Mutations in a nanobody modelled against a Ferrovibrio response regulator

The surface that the nanobody covers is a largely helical patch, with a short stretch of loop, on a response regulator transcription factor from Ferrovibrio. All structures and outcomes described here are computed, and none has been confirmed by experiment.

The target sequence, which may be a single domain of the protein, is: MSGETRQIIYVIDDDDVVRDSLKVLLEVRQYHVRDFESGDQFLAENPDLSDCCLIVDVHMPGMTGLDLLGVLRQRGETMPAILITGRRDSHIEAQAAALGQVTLLDKPLPHSRLFSTIEQMLARI

The starting nanobody is: DVQLVESGGGLVQPGGSLRLSCAASGFTDRILTMGWFRQAPGKEREFIGAILVYNGDTYYAVSEKGRFTISRDNSKNTLYLQMNSLRPEDTAVYYCAATVRYLHDFGPEDFAYWGQGTLVTVSS

Computed backbone of the complex, before any changes:
């Protein structure tokens, strides 16, 4: 009896090193994780969204993290999401707020801040 | 691809009203922002307003002074521009535009898809 009742974390980031590091870090904490190198790959594979949380890098080539979340919200998806940015500004903050169910975190991201944010977001489902 | 077709342009007297339509077709499921621009003779394209597809929030250029209203019919993939209290200086070609980007600034360079335009002439 495993996997079917656990929440899943989807990691979307075009940087292989960052993506692999996040996956390992989360899996050591026993989270169920799948990773994607782009928003386009995520949408094309169309994984199960019924009980999930996203961790998305804002600054990806082509489809940004904000663009990806925009598409998902347009489809009626309300899953909690963490947007990670190396360049926070008031425009990104306003865009994230308008999407709803989004927490914006800065790079470099302390592990404790990441895990506390995930726990808060998953507890609210 | 995405195709945009404007309609509803024509001749109208000062003080009149006109409603423009923009039908979107093709691969529209990733369109996040749609908007209206206009171009008067000898001028650059001017932003009128935009709508976020997912929640219907609208944004208008400050210069419009509440005379224009943007709306969208989700069931028909059609964008509208209601123009009231028209003036001769509103004479222009009106363009529908769309993008797959979630925008916070609305310049012509930020929109990927454009219609061919519909002419509005305001003259007595």
């Amino acid at each position: 009896m495993s996997g079917e009742t656990r929440q899943i974390i989807y990691v979307i980031d075009d940087d292989d090193v960052v993506r692999d590091s996040l996956k390992v870090l989360l899996e050591v904490r026993q989270y169920h994780v799948r990773d994607f190198e782009s928003g386009d790959q995520f949408l094309a594979e169309n994984p199960d969204l019924s009980d999930c949380c996203l961790i998305v890098d804002v600054h990806m080539p082509g489809m940004t993290g904000l663009d990806l979340l925009g598409v998902l919200r347009q489809r009626g998806e309300t899953m909690p999401a963490i947007l990670i940015t190396g360049r926070r500004d008031s425009h990104i903050e306003a865009q994230a707020a308008a999407l709803g169910q989004v927490t914006l975190l800065d790079k470099p991201l302390p592990h404790s801040r990441l895990f506390s944010t995930i726990e808060q977001m998953l507890a609210r489902i | 691809d995405v195709q945009l077709v404007e309609s509803g342009g024509g001749l109208v007297q000062p003080g009149g009203s006109l409603r423009l339509s923009c039908a979107a077709s093709g691969f529209t499921d990733r369109i996040l922002t749609m908007g209206w621009f206009r171009q008067a003779p000898g001028k650059e394209r001017e932003f009128i307003g935009a709508i976020l597809v997912y929640n219907g929030d609208t944004y208008y250029a400050v210069s419009e002074k509440g005379r224009f209203t943007i709306s969208r019919d989700n069931s028909k993939n059609t964008l509208y521009l209601q123009m009231n209290s028209l003036r001769p200086e509103d004479t222009a070609v009106y363009y529908c535009a769309a993008t797959v980007r979630y925008l916070h600034d609305f310049g012509p360079e930020d929109f990927a898809y454009w219609g061919q335009g519909t002419l509005v002439t305001v003259s007595s």

Residues are numbered sequentially along each chain, without an antibody numbering scheme. Each design mutates the incumbent, the best nanobody so far, and is compared with it.

The first design carries Ile31→Tyr in CDR1. The starting nanobody cannot be placed reliably on the target, so the contacts of Ile31 are unknown. The mutation is predicted to weaken binding and is dropped. The variant's placement is also uncertain, leaving the loss unexplained.

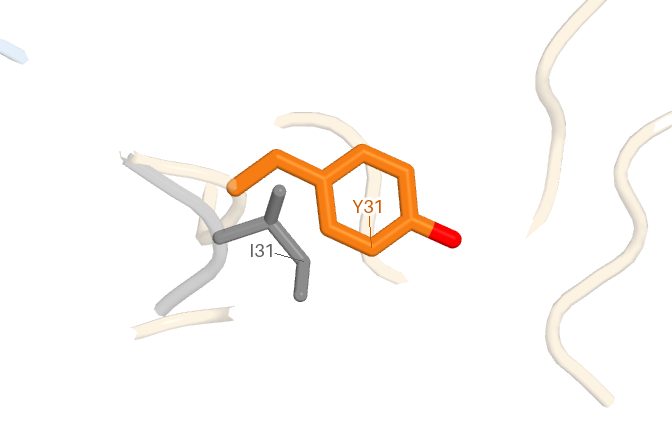
Ile31→Tyr, with the old side chain gray and the new one orange; target residues, blue in close-ups, are too distant to be drawn here. In every panel, a dashed line is a polar contact in that particular model; a bond that most other predictions lack is treated as absent in the text.

Val53→Ile lengthens a CDR2 side chain whose partners are likewise undefined. Compared with the incumbent, this binder shows essentially no change in predicted affinity. Its position remains unresolved, though the extra carbon seems tolerated. Valine stays.

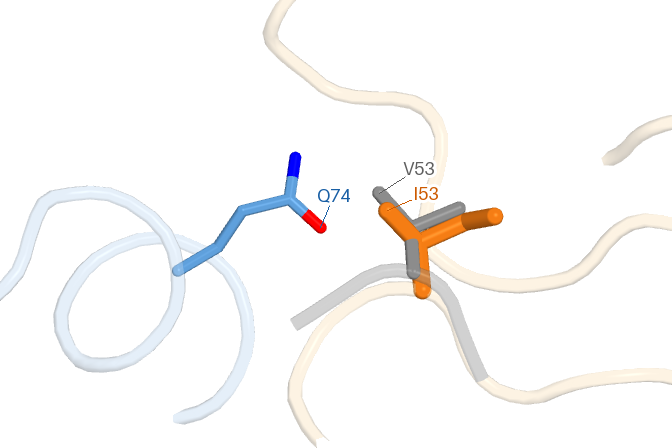
Val53→Ile beside target Gln74.

His104→Leu replaces a polar CDR3 ring, also without assignable contacts, with an aliphatic side chain. The result is predicted to be a poorer binder than the incumbent. No dependable complex emerges to show why, and histidine is kept.

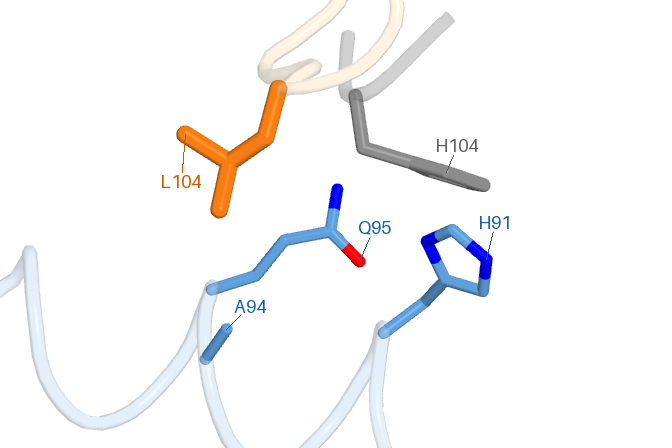
His104→Leu with target His91, Ala94 and Gln95.

Tyr102→Phe removes a hydroxyl from another CDR3 residue with no established partners. Taken on its own, it appears to favor binding in the model, and this design becomes the incumbent. The nanobody now adopts a defined position: Phe102 lies against target Gly70, Gln95, Ala98 and Leu99, while backbone hydrogen bonds link it to target Asp67 and Gln95. This largely nonpolar site probably suits a plain ring, since burying a hydroxyl without a partner is costly.

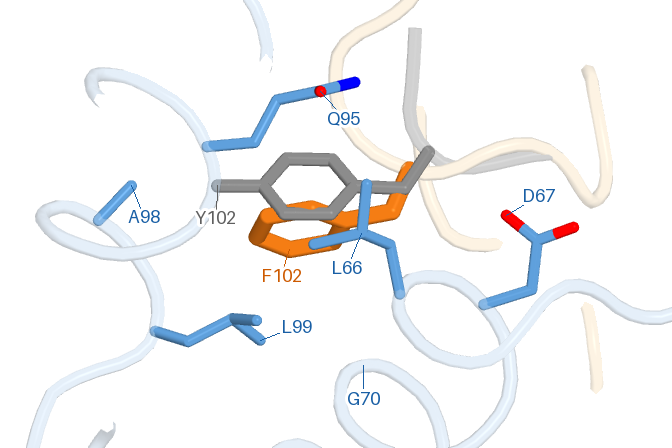
Tyr102→Phe among target Leu66, Asp67, Gly70, Gln95, Ala98 and Leu99.

Val53→Thr exchanges a methyl for a hydroxyl on a side chain that now rests against target Gln74. In its presence, modelled binding appears diminished, and the incumbent stands. Thr53 forms a hydrogen bond to that glutamine, but binder Tyr54 loses its packing with target Arg73, and binder Phe102 with target Gly70 and Ala98. In this background, the new bond may not repay the packing lost elsewhere.

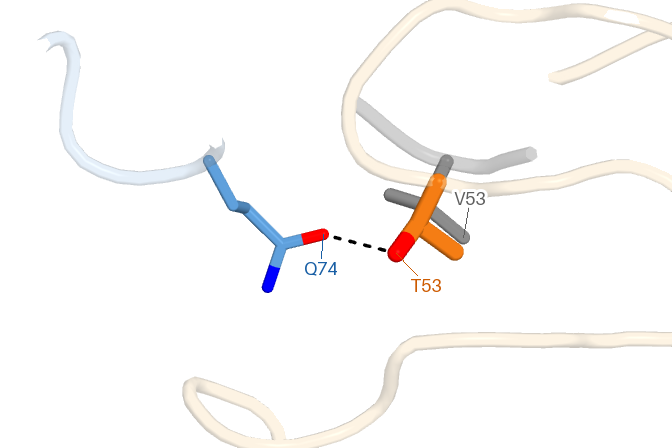
Val53→Thr beside target Gln74.

Val53→Ala trims the same contact with target Gln74 by leaving only a methyl side chain. It weakens predicted binding and is set aside. Ala53 only grazes the glutamine, while binder Tyr54 and Phe102 lose packing with target Gln74 and Gly70, respectively. A larger, branched residue here may help seat its neighbors.

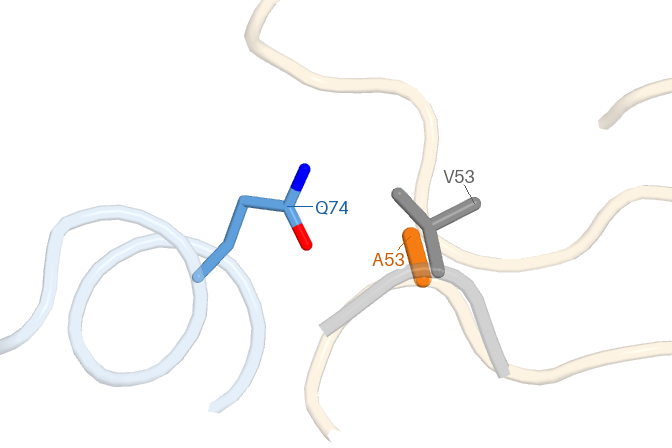
Val53→Ala beside target Gln74.

Tyr54→Phe alters a CDR2 ring that lies against target Arg73 and Gln74 and forms a hydrogen bond to the backbone of target Leu99. Relative to the incumbent, this binder shows a gain in computed affinity and takes its place. Phe54 gives up the hydrogen bond, keeps the packing and adds target Ala98 and Leu99, although binder Phe102 parts from target Gly70 and Ala98. Without its hydroxyl, the ring probably fits more closely against the nonpolar side chains.

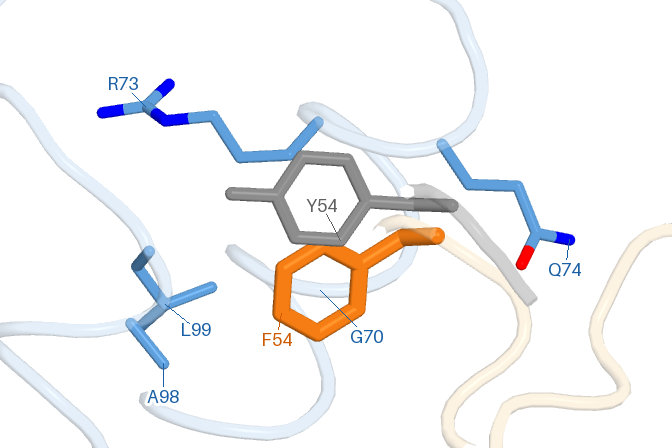
Tyr54→Phe with target Gly70, Arg73, Gln74, Ala98 and Leu99.

Asp105→Ser removes a CDR3 charge that only brushes target His91. The design is predicted to be on par with the incumbent and is not adopted. Ser105 makes no persistent contact, which suggests that this position is peripheral.

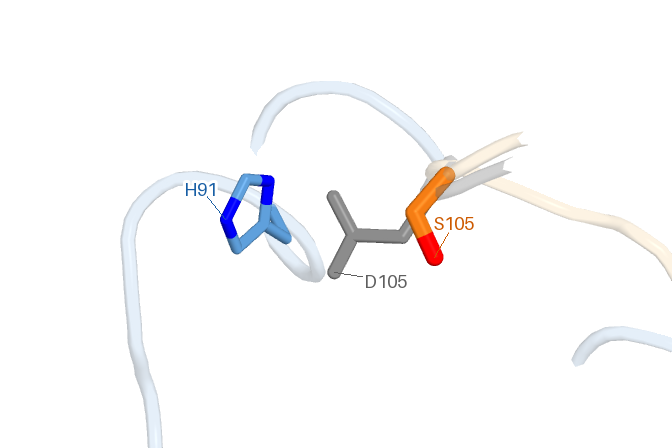
Asp105→Ser near target His91.

Ile31→Ser puts a small polar residue at a CDR1 position linked to target Gln74 by a backbone hydrogen bond. By itself, it appears to disfavor modelled binding strongly, so isoleucine stays. The backbone bond survives, binder Thr28 and Leu32 gain contact with target Gln74, and binder Asp29 meets target Arg75. However, binder Arg30 leaves target Met63, and binder Phe54 leaves target Ala98. Since tyrosine also fares worse, isoleucine may have the size and shape to organize this loop.

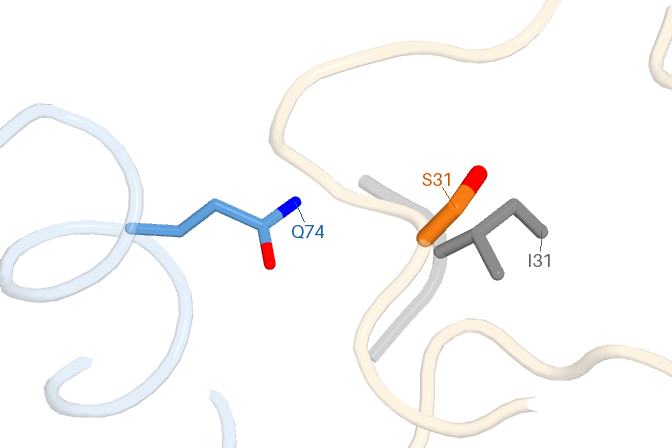
Ile31→Ser beside target Gln74.

Arg101→Ser shortens a CDR3 residue that forms a salt bridge with target Asp67. With this mutation, predicted binding is greatly diminished, and the design is discarded. Ser101 scarcely reaches the aspartate, so the lost charge pair is the likely cause.

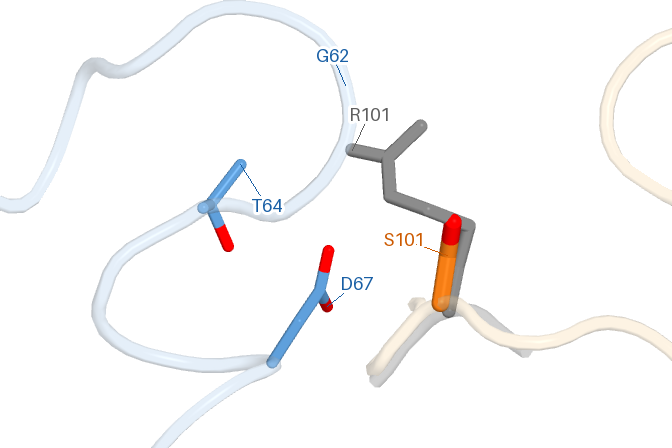
Arg101→Ser with target Gly62, Thr64 and Asp67.

The next design combines Leu32→His in CDR1 with Val53→Thr. The leucine sits against target Asp67, Gly70 and Val71, and the valine against target Gln74. Together the mutations are predicted to weaken binding sharply, and the pair is rejected. The nanobody no longer has a reliable placement, and this design alone cannot apportion the loss.

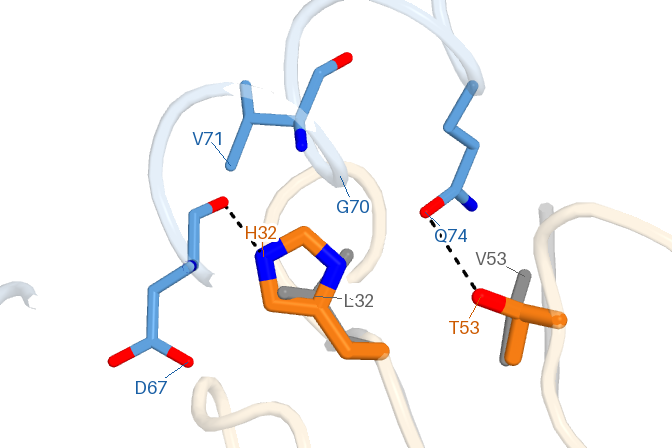
Leu32→His and Val53→Thr with target Asp67, Gly70, Val71 and Gln74.

Leu32→His is then made singly, replacing the leucine that covers target Asp67, Gly70 and Val71. Against the incumbent, this binder shows a large loss of predicted affinity, and leucine is retained. The complex is again poorly defined, so histidine suffices to unsettle it. A flat, polar ring is probably a poor match for the nonpolar surface offered by the target's glycine and valine.

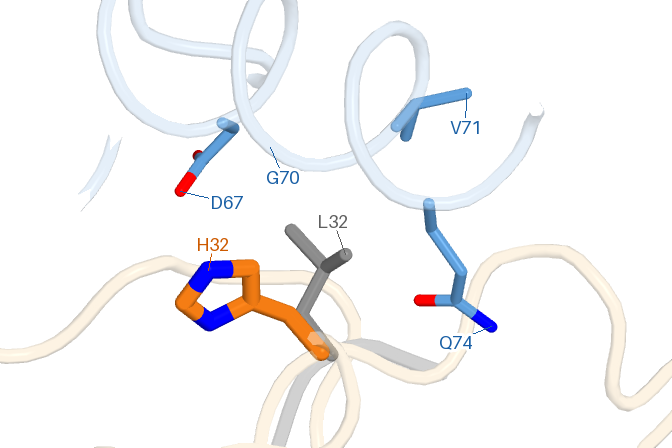
Leu32→His with target Asp67, Gly70, Val71 and Gln74.

Phe102→Ile and Asp105→Tyr come together in CDR3. In the incumbent, Phe102 contacts target Leu66, Gln95 and Leu99 and has backbone hydrogen bonds with target Asp67 and Gln95, while Asp105 skims target His91. The variant is expected to be a far poorer binder and is dropped. Ile102 keeps only the bond to target Asp67 and packing with target Gln95, and Tyr105 finds no stable partner. Losing the target leucines is a plausible cause, but neither mutation is tested separately.

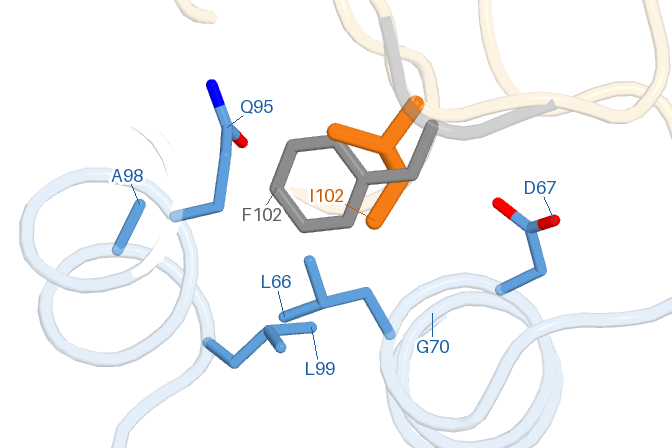
Phe102→Ile among target Leu66, Asp67, Gly70, Gln95, Ala98 and Leu99.

Val53→Thr is next paired with Arg101→Lys, changing the valine against target Gln74 and the arginine bridged to target Asp67. Taken together, they appear to favor binding in the model, and both enter the incumbent. Thr53 forms a hydrogen bond to target Gln74. Lys101 preserves the salt bridge, lies along the aspartate and adds a hydrogen bond to the backbone of target Gly62. These added contacts may explain the gain. Although threonine alone fared worse, that design still had Tyr54, and lysine is never tried alone, so neither can be given sole credit.

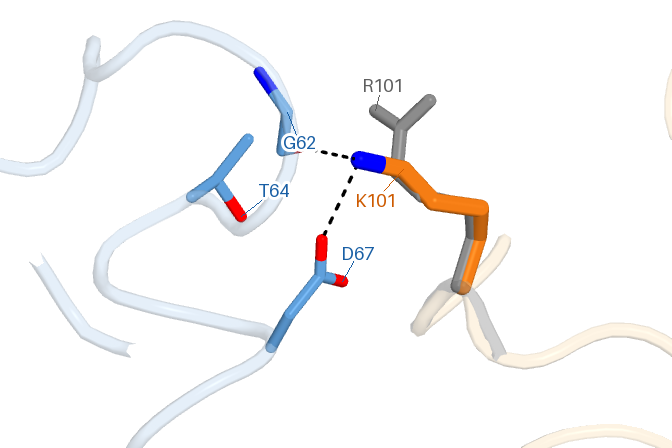
Arg101→Lys with target Gly62, Thr64 and Asp67.

Leu103→Ser changes a CDR3 residue in only glancing contact with target Gln95. In its presence, computed binding appears greatly diminished, and leucine stays. Ser103 touches the glutamine just as lightly, and binder Asp29 gains a salt bridge with target Arg75, so the contacts do not explain the loss. Leucine may instead support the shape of CDR3.

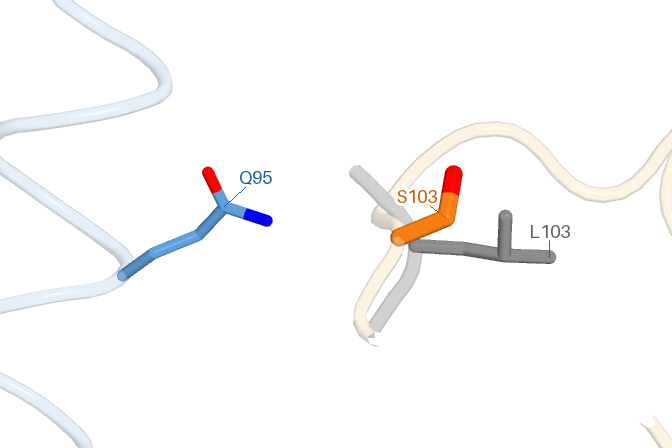
Leu103→Ser near target Gln95.

The best design overall carries Val53→Thr, Tyr54→Phe, Arg101→Lys and Tyr102→Phe. It is predicted to bind far better than the starting nanobody, with a well-defined interface.

Its sequence is: DVQLVESGGGLVQPGGSLRLSCAASGFTDRILTMGWFRQAPGKEREFIGAILTFNGDTYYAVSEKGRFTISRDNSKNTLYLQMNSLRPEDTAVYYCAATVKFLHDFGPEDFAYWGQGTLVTVSS

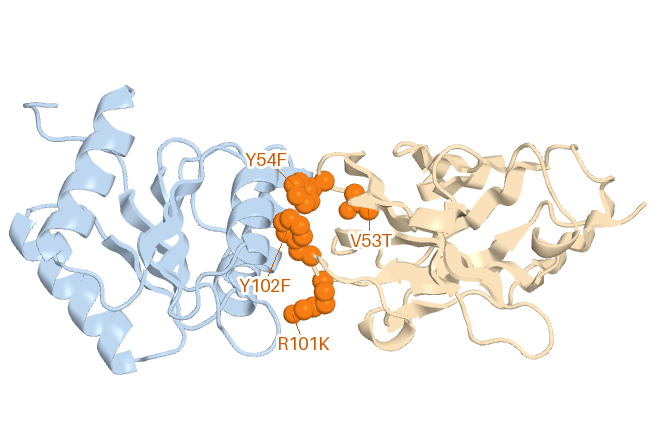
The whole final complex, with the target pale blue, the binder pale orange and the side chains that differ from the start as orange spheres.

For this target, the predictions favor nonpolar packing flanked by polar contacts. Phenylalanine is preferred to tyrosine at binder positions 54 and 102, where both rings reach target Leu99, and leucine at position 32 covers target Gly70 and Val71. Position 101 calls for a long, positive side chain facing target Asp67, and position 53 for a branched one beside target Gln74; lysine with threonine is the best pairing tried. Binder Arg30, never varied, adds a salt bridge to target Asp40, and binder His104 rests on target His91.

The predictions also favor keeping binder Ile31 and Leu103, despite their limited side-chain contact with the target, whereas position 105 tolerates serine. They argue against histidine at 32, alanine at 53, leucine at 104, tyrosine at 31, and serine at 31, 101 or 103, as well as the combination of Ile102 with Tyr105.